Target, bacterial 50S ribosomal protein L30: MAQQQHKYFEVKLVRSGLGRQQSQRKTLEGLGLTRVGRVRYFKDTPPIRGMLYKVGYLLQVTARAGEKPPSARDKARPRRGDR

Starting nanobody, numbered sequentially along the chain: QVQLQESGGGLVQAGGSLRLSCAASGSTDLIWVMGWYRQAPGKEREFVAGIDFVRSTKYADSVKGRFTISRDNAKNTVYLQMNSLKPEDTAVYYCAVIVRLREGGTMDDPANYDYWGQGTQVTVSS

Backbone model:
Amino acid sequence: MAQQQHKYFEVKLVRSGLGRQQSQRKTLEGLGLTRVGRVRYFKDTPPIRGMLYKVGYLLQVTARAGEKPPSARDKARPRRGDR
Amino acid sequence: QVQLQESGGGLVQAGGSLRLSCAASGSTDLIWVMGWYRQAPGKEREFVAGIDFVRSTKYADSVKGRFTISRDNAKNTVYLQMNSLKPEDTAVYYCAVIVRLREGGTMDDPANYDYWGQGTQVTVSS
């Protein structure tokens, strides 16, 4: 148990947001969690914690140590800007 | 399966202080709420304090101003600082956690808690 802090969250949408309040649906949309089974990764920050808690009953969340895995957006950005 | 281990109980004179700790292990699932309950002989188990993932807290009226709950999310550990202890605080103190969050669920409903510790005795003598 050498690690004392997690660095990111692994987040899976496990229940549909359909029929939920608009603020909850917009929170899921902002997290990019629009399909059941979708998995995303987020840095552990106060705004992210708040969003996860708001819709947490629809989620499976795992706290992870180490660096957050790259997103598809991160991989694409350097290629667009380079030769 | 979450395992909960309480520590810090004991015998103390009225007016004294104790600090309880409870470490959770054995699960990669996020712990949304960590709480403390207590049960005195012949009485029902009662809510003492709870703290959620964003560090919002709730206290039973009987302990407000005397007890402080805190948590260390990196260690999955909850603490209860108990000051100005009274003989009426004598009980077995239980740690409990919510891993499966419910819409509209509250910290002071024991039915919402998924895992419970074995308890630690706190005895306050006059």
């Amino acid at each position: 148990m050498a690690q004392q802090q997690h660095k990111y969250f692994e987040v899976k949408l496990v229940r549909s947001g359909l029929g939920r309040q608009q603020s909850q649906r917009k929170t899921l949309e902002g997290l990019g969690l629009t399909r059941v089974g979708r998995v995303r990764y987020f840095k552990d920050t106060p705004p992210i914690r708040g969003m996860l808690y708001k819709v947490g009953y629809l989620l499976q969340v795992t706290a992870r140590a180490g660096e957050k895995p790259p997103s598809a957006r991160d991989k694409a950005r350097p290629r667009r800007g380079d030769r | 399966q979450v395992q909960l281990q309480e520590s810090g109980g004991g015998l103390v004179q009225a007016g004294g202080s104790l600090r309880l700790s409870c470490a959770a292990s054995g699960s990669t699932d996020l712990i949304w709420v960590m709480g403390w309950y207590r049960q005195a002989p012949g009485k029902e188990r009662e809510f003492v304090a709870g703290i959620d993932f964003v560090r919002s807290t709730k206290y039973a009226d009987s302990v407000k101003g005397r007890f402080t709950i805190s948590r260390d999310n990196a260690k999955n550990t909850v603490y209860l600082q108990m000051n100005s202890l009274k003989p009426e605080d004598t009980a077995v103190y239980y740690c409990a956690v919510i891993v499966r969050l419910r819409e509209g669920g509250t910290m002071d409903d024991p039915a919402n808690y998924d895992y419970w510790g074995q308890g630690t005795q706190v005895t306050v003598s006059s």

All structures and outcomes here are computational predictions, assessed at the binding interface rather than measured.

## Mutant 1

p.Trp32Val/p.Leu101Met/p.Glu103Tyr is a far poorer predicted binder than the starting design, which remains the incumbent. In the incumbent, Trp32 in CDR1 lies against target Leu52, Tyr53, Gly56 and Val61. In CDR3, Leu101 covers target Tyr53, Gly56 and Tyr57, while Glu103 forms a salt bridge with target Arg20 and leans on Tyr57. The mutant cannot be placed reliably. Losing both a broad ring and a charge pair could explain that, though no mutation can be blamed individually.

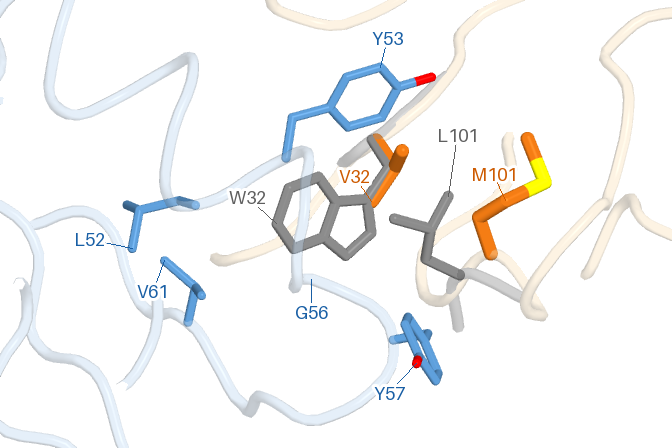
p.Trp32Val and p.Leu101Met laid onto the incumbent's pose near target Leu52, Tyr53, Gly56, Tyr57 and Val61, with old side chains gray, new ones orange and target residues blue. Throughout, dashed lines are the polar contacts of just the one model drawn; the text goes by what most predictions agree on, which may be fewer bonds.

## Mutant 2

p.Asp52Val, in CDR2, is predicted to be harmless, but brings no gain and is not kept. Aspartate both hydrogen-bonds to target Tyr53 and rests against it. Valine keeps only the packing, and binder Val54 also loses touch with that tyrosine. Removing a charge from a closely packed spot may compensate for the missing bond.

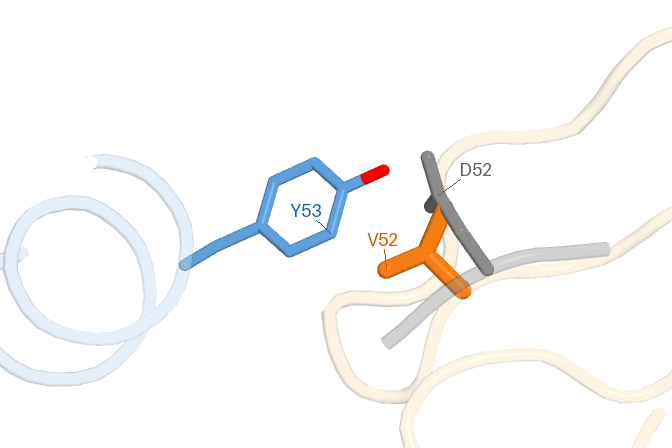
p.Asp52Val beside target Tyr53.

## Mutant 3

p.Leu30Trp/p.Val54Ser/p.Glu103Trp is predicted to be very harmful. Binder Leu30 normally sits against target Val61, in a strand, and their backbones share a hydrogen bond. Binder Val54 touches target Arg49 and Tyr53. The mutant adds bulk at the strand, removes nonpolar surface from CDR2 and gives up the salt bridge to target Arg20. With no trustworthy pose, these effects cannot be separated.

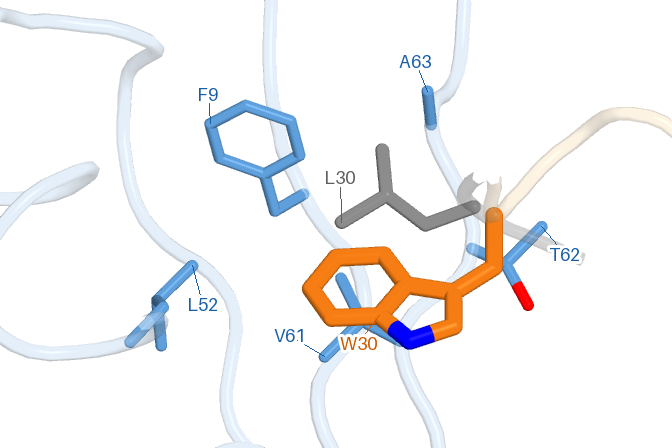
p.Leu30Trp laid onto the incumbent's pose among target Phe9, Leu52, Val61, Thr62 and Ala63.

## Mutant 4

p.Thr28Gly/p.Asp29Trp/p.Leu30Phe makes a much poorer predicted binder. In the incumbent, Thr28 only grazes target Val61, Thr62 and Ala63, and Asp29 brushes target Gln60 and Val61, so Leu30 provides the firm contact in this stretch of CDR1. The mutant's placement is uncertain. A flexible glycine followed by two large rings may disturb the backbone pairing with the target strand.

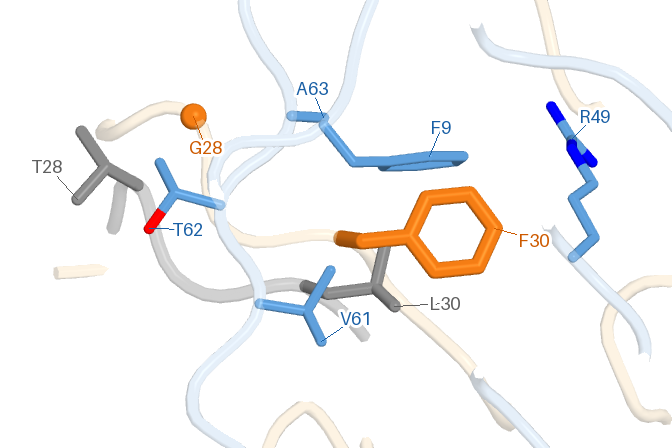
p.Leu30Phe and p.Thr28Gly near target Phe9, Arg49, Val61, Thr62 and Ala63.

## Mutant 5

p.Leu30Tyr alone is predicted to do severe harm. Leucine's packing and backbone bond with target Val61 give way to a complex with no dependable pose. Tyrosine is longer, more rigid and polar at its tip, and probably cannot fit while the backbones stay paired. The aromatic residues at this position in mutants 3 and 4 may have met the same difficulty.

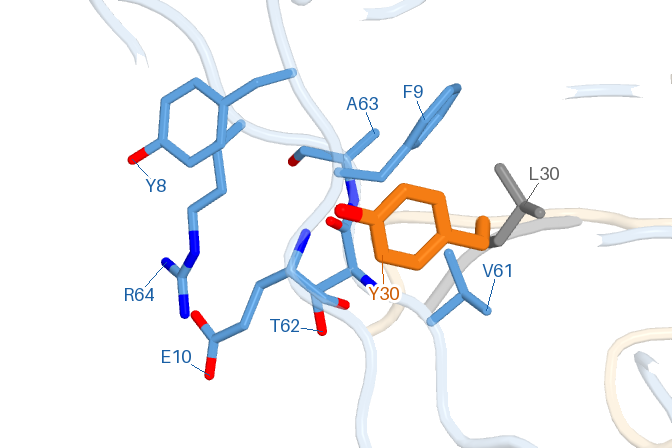
p.Leu30Tyr laid onto the incumbent's pose near target Tyr8, Phe9, Glu10 and Val61 through Arg64.

## Mutant 6

p.Glu103Ile yields a far poorer predicted binder. Glutamate suits this site because its carboxylate pairs with target Arg20 while the side chain also rests on target Tyr57. Isoleucine offers nonpolar surface but nothing for the arginine, and no convincing pose emerges. The salt bridge appears to help hold CDR3 in position.

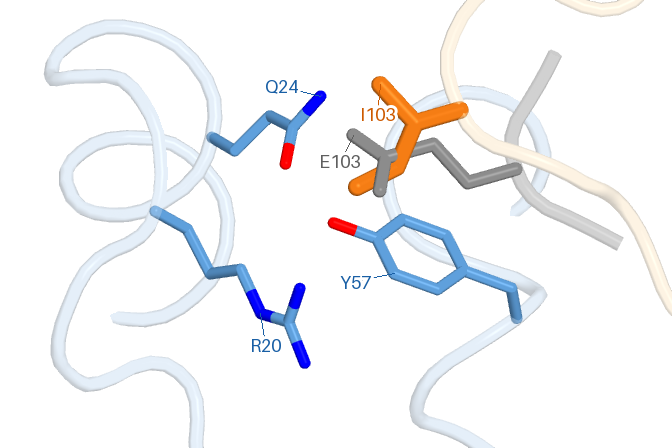
p.Glu103Ile with target Arg20, Gln24 and Tyr57.

## Mutant 7

p.Trp32Tyr is predicted to be highly harmful. The binder's tryptophan spans target Leu52, Tyr53 and Gly56 in a helix and Val61 in a strand, whereas the tyrosine mutant has no well-defined placement. Aromatic character alone seems insufficient. Target Gly56 has no side chain, so it likely leaves a flat patch that the wider indole covers better.

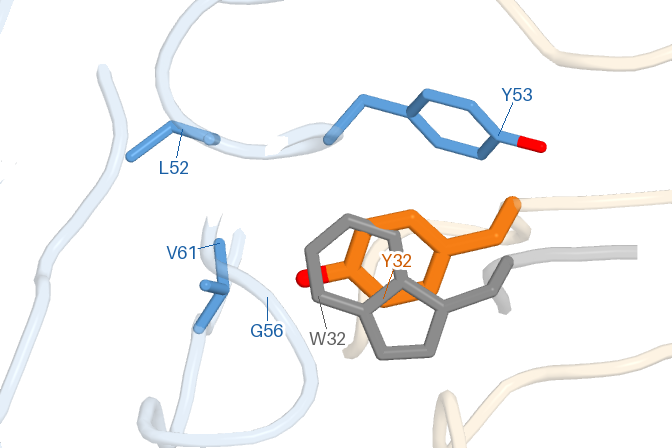
p.Trp32Tyr against target Leu52, Tyr53, Gly56 and Val61.

## Mutant 8

With p.Leu30Ile/p.Asp52Tyr/p.Glu103Ser, the nanobody is a much poorer predicted binder. The original residues contact target Val61, Tyr53 and Arg20, respectively, and the replacements give no reliable pose. Removing Glu103 was already costly in mutant 6, so this result says little about whether the binder tolerates isoleucine at 30 or tyrosine at 52.

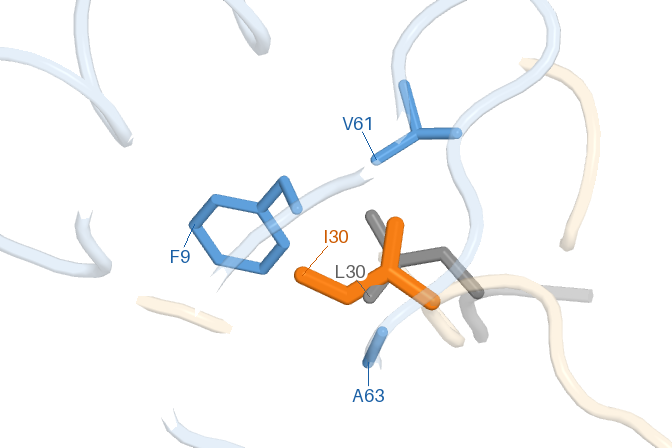
p.Leu30Ile near target Phe9, Val61 and Ala63.

## Mutant 9

p.Asp52Asn is a better predicted binder and becomes the incumbent. Asparagine retains both the hydrogen bond and the packing with target Tyr53, although binder Val54 no longer rests on that ring. The contacts at position 52 do not themselves explain the gain. Plausibly, the neutral amide keeps the bond that valine lost while avoiding the cost of partly burying aspartate's charge.

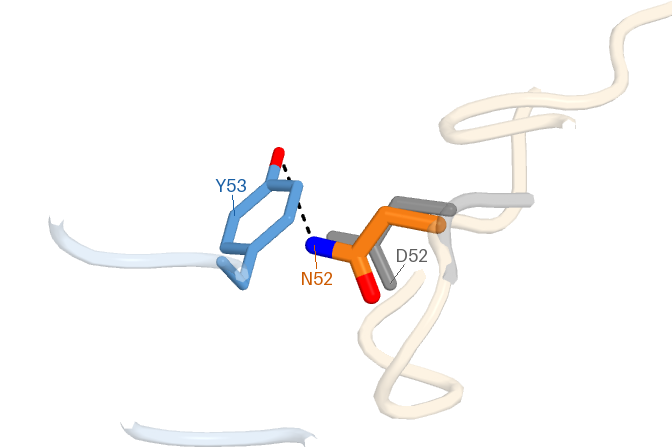
p.Asp52Asn beside target Tyr53.

## Mutant 10

p.Asn52Gly is predicted to be harmful, so asparagine stays. Glycine makes no lasting contact with the target, giving up the bond and packing with target Tyr53, and neighboring binder Phe53 also comes away from that tyrosine. A side chain at position 52 thus seems to support the surrounding CDR2 contacts as well as making its own.

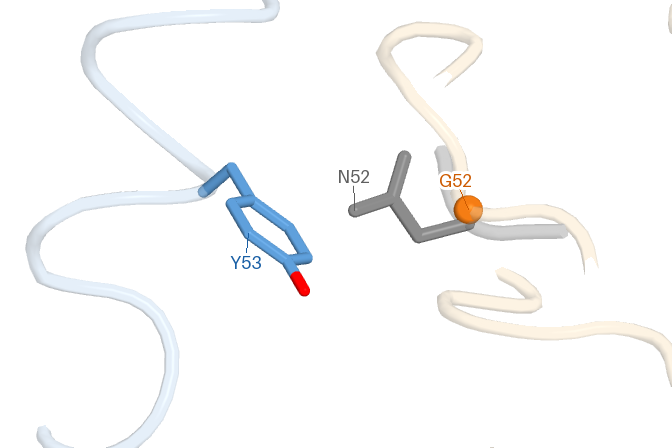
p.Asn52Gly next to target Tyr53.

## Mutant 11

p.Phe53Asn gives a poorer predicted binder. The incumbent's phenylalanine presses against target Phe9, Arg49 and Tyr53, with a backbone hydrogen bond to Arg49. Asparagine bonds to the backbone of target Arg49 and still touches Tyr53, but loses the packing on Phe9 and Arg49. Binder Asn52 also loses its bond to target Tyr53. A small polar group seems a weak substitute for nonpolar surface here.

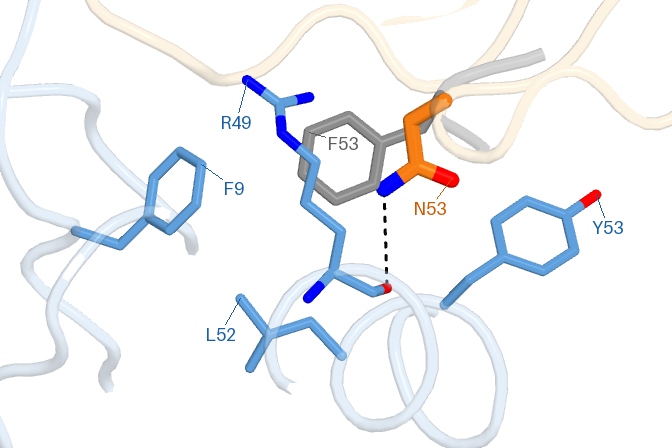
p.Phe53Asn among target Phe9, Arg49, Leu52 and Tyr53.

## Mutant 12

p.Thr28Asp is predicted to be neutral, and the incumbent stands. In the Asn52 design, binder Thr28 forms a backbone-to-backbone hydrogen bond with target Ala63. Aspartate lacks this bond and only skims target Thr62, Ala63 and Arg64, forming no salt bridge with the arginine. This outer end of the strand pairing appears dispensable.

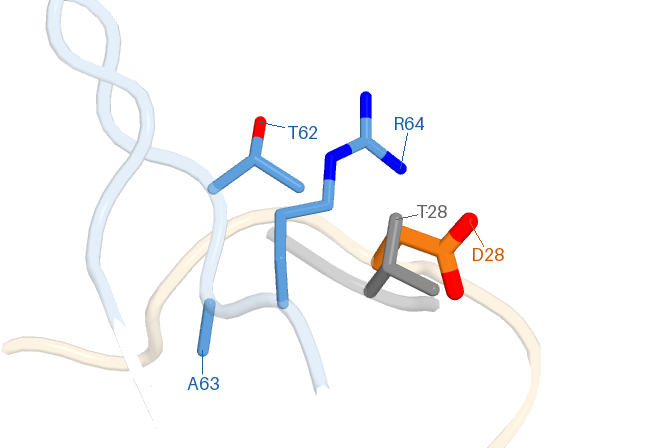
p.Thr28Asp alongside target Thr62, Ala63 and Arg64.

## Mutant 13

p.Leu30Gly/p.Phe53Leu/p.Leu101Val is a far poorer predicted binder, with a side chain made smaller in every CDR. In the incumbent, Leu30 touches target Phe9 and Val61, Phe53 touches target Phe9, Arg49 and Tyr53, and Leu101 touches target Tyr53, Gly56 and Tyr57. The mutant has no credible pose. Thinner packing across the interface is a reasonable explanation, but each mutation's share is unknown.

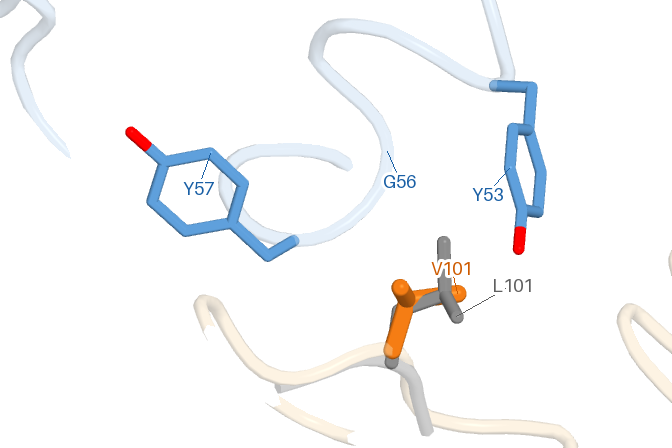
p.Leu101Val laid onto the incumbent's pose by target Tyr53, Gly56 and Tyr57.

## Mutant 14

p.Asn52Ile/p.Phe53Tyr/p.Leu101Tyr is predicted to be very harmful. All three original residues rest on target Tyr53, and the mutant cannot be positioned with confidence. Isoleucine cannot make asparagine's side-chain hydrogen bond, but valine lacked it too at no net cost. Crowding around the target tyrosine by larger side chains may matter more, though none is tested alone.

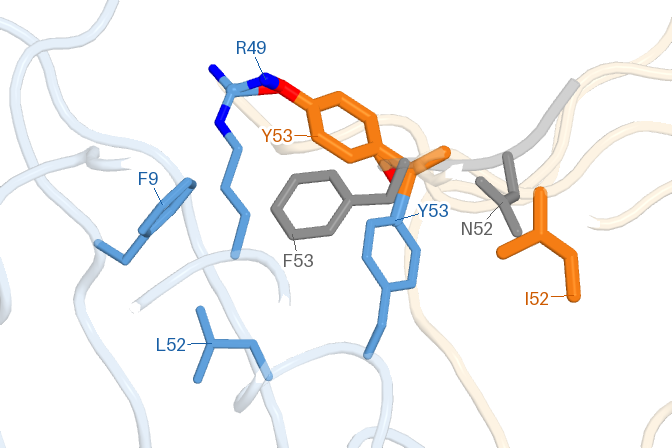
p.Phe53Tyr and p.Asn52Ile near target Phe9, Arg49, Leu52 and Tyr53.

## Mutant 15

p.Phe53Ile is predicted to be helpful, and joins Asn52 in the incumbent. Isoleucine keeps the backbone bond to target Arg49 and the packing against Arg49 and Tyr53, while giving up target Phe9. No new contact accounts for the improvement. A compact aliphatic group may simply fit this helix face more comfortably, and reaching Phe9 from here appears unnecessary.

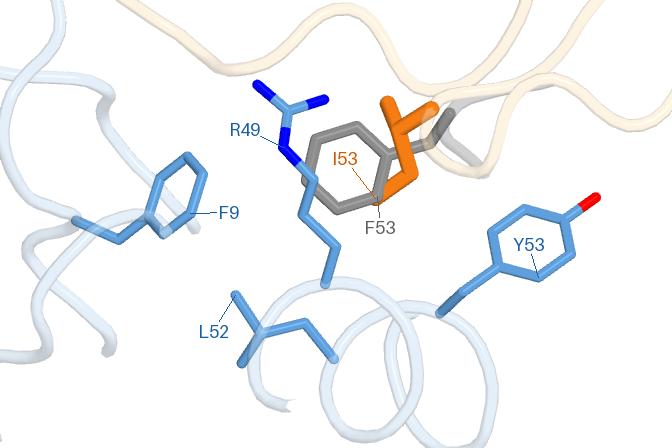
p.Phe53Ile among target Phe9, Arg49, Leu52 and Tyr53.

## Mutant 16

p.Glu103Val produces a poorer predicted binder and is dropped. In this incumbent, Glu103 pairs with target Arg20 and both hydrogen-bonds to and lies against target Tyr57. Valine preserves only the packing. The loss is milder than with isoleucine in the starting design, perhaps because CDR2 now fits better, but both results point to the value of the carboxylate.

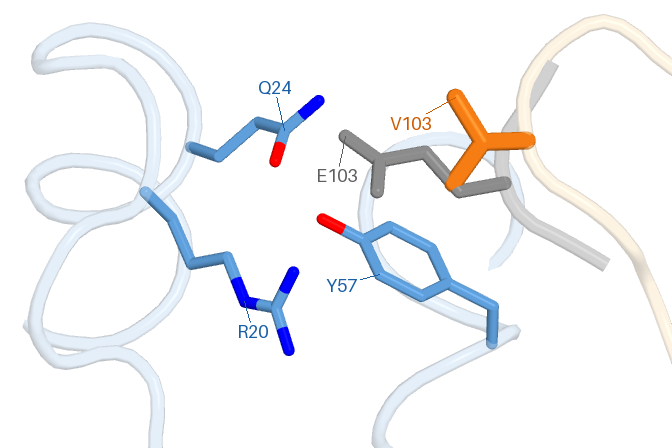
p.Glu103Val with target Arg20, Gln24 and Tyr57.

## Mutant 17

p.Asp29Met/p.Val33Leu/p.Ile98Thr is a better predicted binder, and all three mutations pass into the incumbent. Binder Met29 grazes target Val61 and Thr62, as aspartate did, and also Gln60. Binder Leu33, like valine, only brushes target Tyr53, and neither residue at 98 in CDR3 makes steady contact. Framework Arg71 now lies near target Arg49, a potentially repulsive pairing. These contacts leave the gain unexplained. Altered loop support is possible, but no single mutation can be credited.

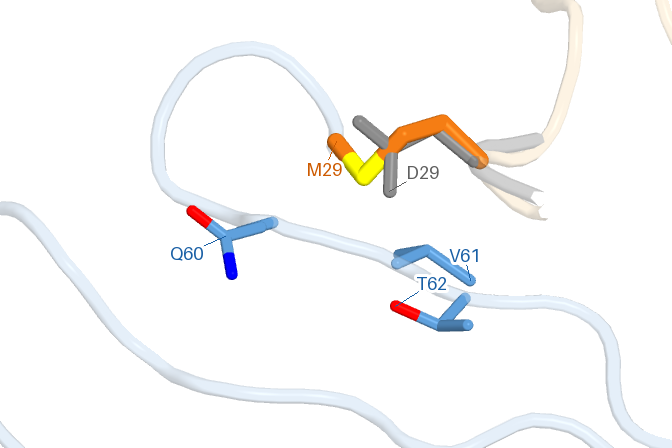
p.Asp29Met alongside target Gln60, Val61 and Thr62.

## Mutant 18

p.Ile53Asp is predicted to be strongly harmful. Aspartate keeps the backbone bond to target Arg49 and adds a salt bridge with it, but isoleucine's packing on target Arg49 and Tyr53 disappears. As in mutant 11, binder Asn52 loses its bond to target Tyr53. Covering the tyrosine ring and the arginine's aliphatic stem appears to be worth much more here than pairing with the charge.

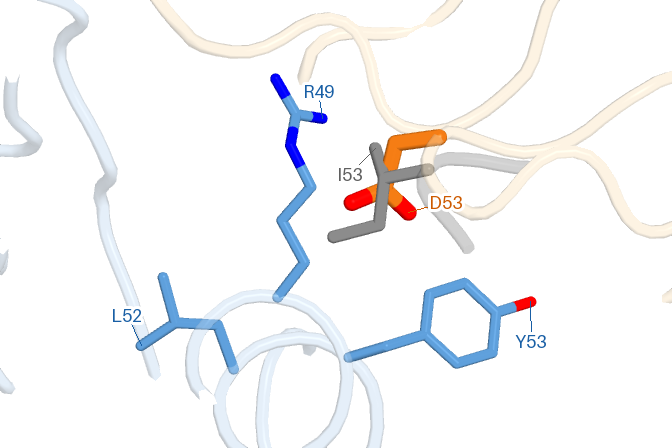
p.Ile53Asp near target Arg49, Leu52 and Tyr53.

## Mutant 19

p.Ile53Met is neither a better nor a poorer predicted binder, so isoleucine remains. Methionine reproduces the backbone bond to target Arg49 and the packing against Arg49 and Tyr53. The position seems to need moderate nonpolar bulk without requiring a particular branching pattern.

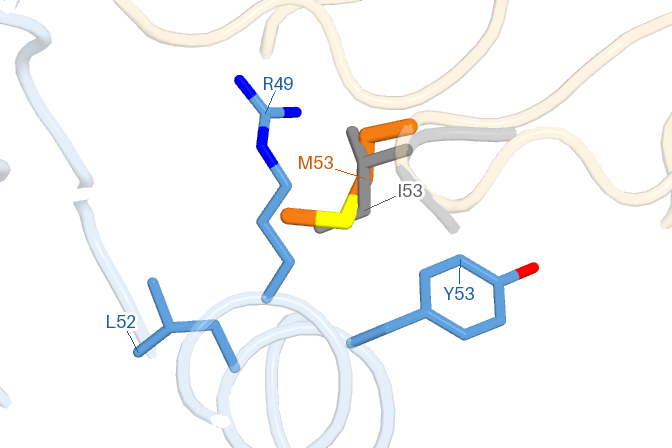
p.Ile53Met near target Arg49, Leu52 and Tyr53.

## Final design

The best design is mutant 17, which carries p.Asp29Met/p.Val33Leu/p.Asp52Asn/p.Phe53Ile/p.Ile98Thr relative to the start. It is a far better predicted binder than the starting nanobody, and its interface is modelled with confidence.

Final sequence: QVQLQESGGGLVQAGGSLRLSCAASGSTMLIWLMGWYRQAPGKEREFVAGINIVRSTKYADSVKGRFTISRDNAKNTVYLQMNSLKPEDTAVYYCAVTVRLREGGTMDDPANYDYWGQGTQVTVSS

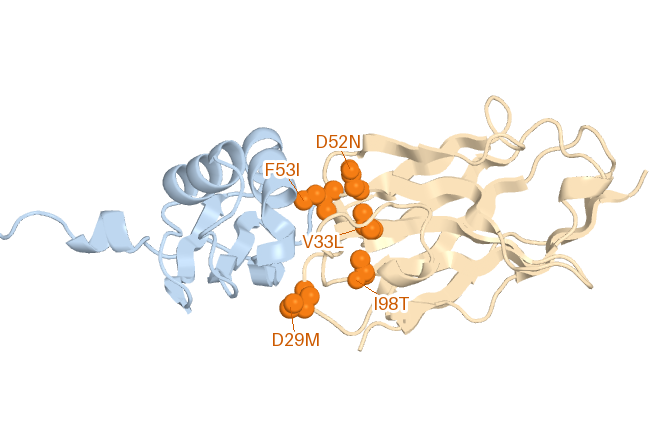
The whole final complex, with the target pale blue, the binder pale orange and side chains that differ from the start as orange spheres.

## What the target wants

The predictions favor nonpolar cover over the target helix bearing Arg49, Leu52, Tyr53, Gly56 and Tyr57, with backbone pairing to the strand on one side and a salt bridge on the other.

In CDR1, they favor Trp32 bridging helix and strand, and Leu30 against target Phe9 and Val61. Tyrosine is very costly at either position, whereas position 28 tolerates aspartate. In CDR2, position 52 does best with a small, neutral hydrogen-bond partner for target Tyr53, and position 53 with isoleucine or methionine. In CDR3, Glu103 is favored for its pairing with target Arg20. Leu101 covers target Tyr53 and Gly56, but is never varied alone, so its requirements are less certain. Met29, Leu33 and Thr98 are supported only as a set.

The predictions argue against glycine at binder position 52, a nonpolar residue at 103, and asparagine or aspartate at 53, even when the aspartate forms a salt bridge with target Arg49.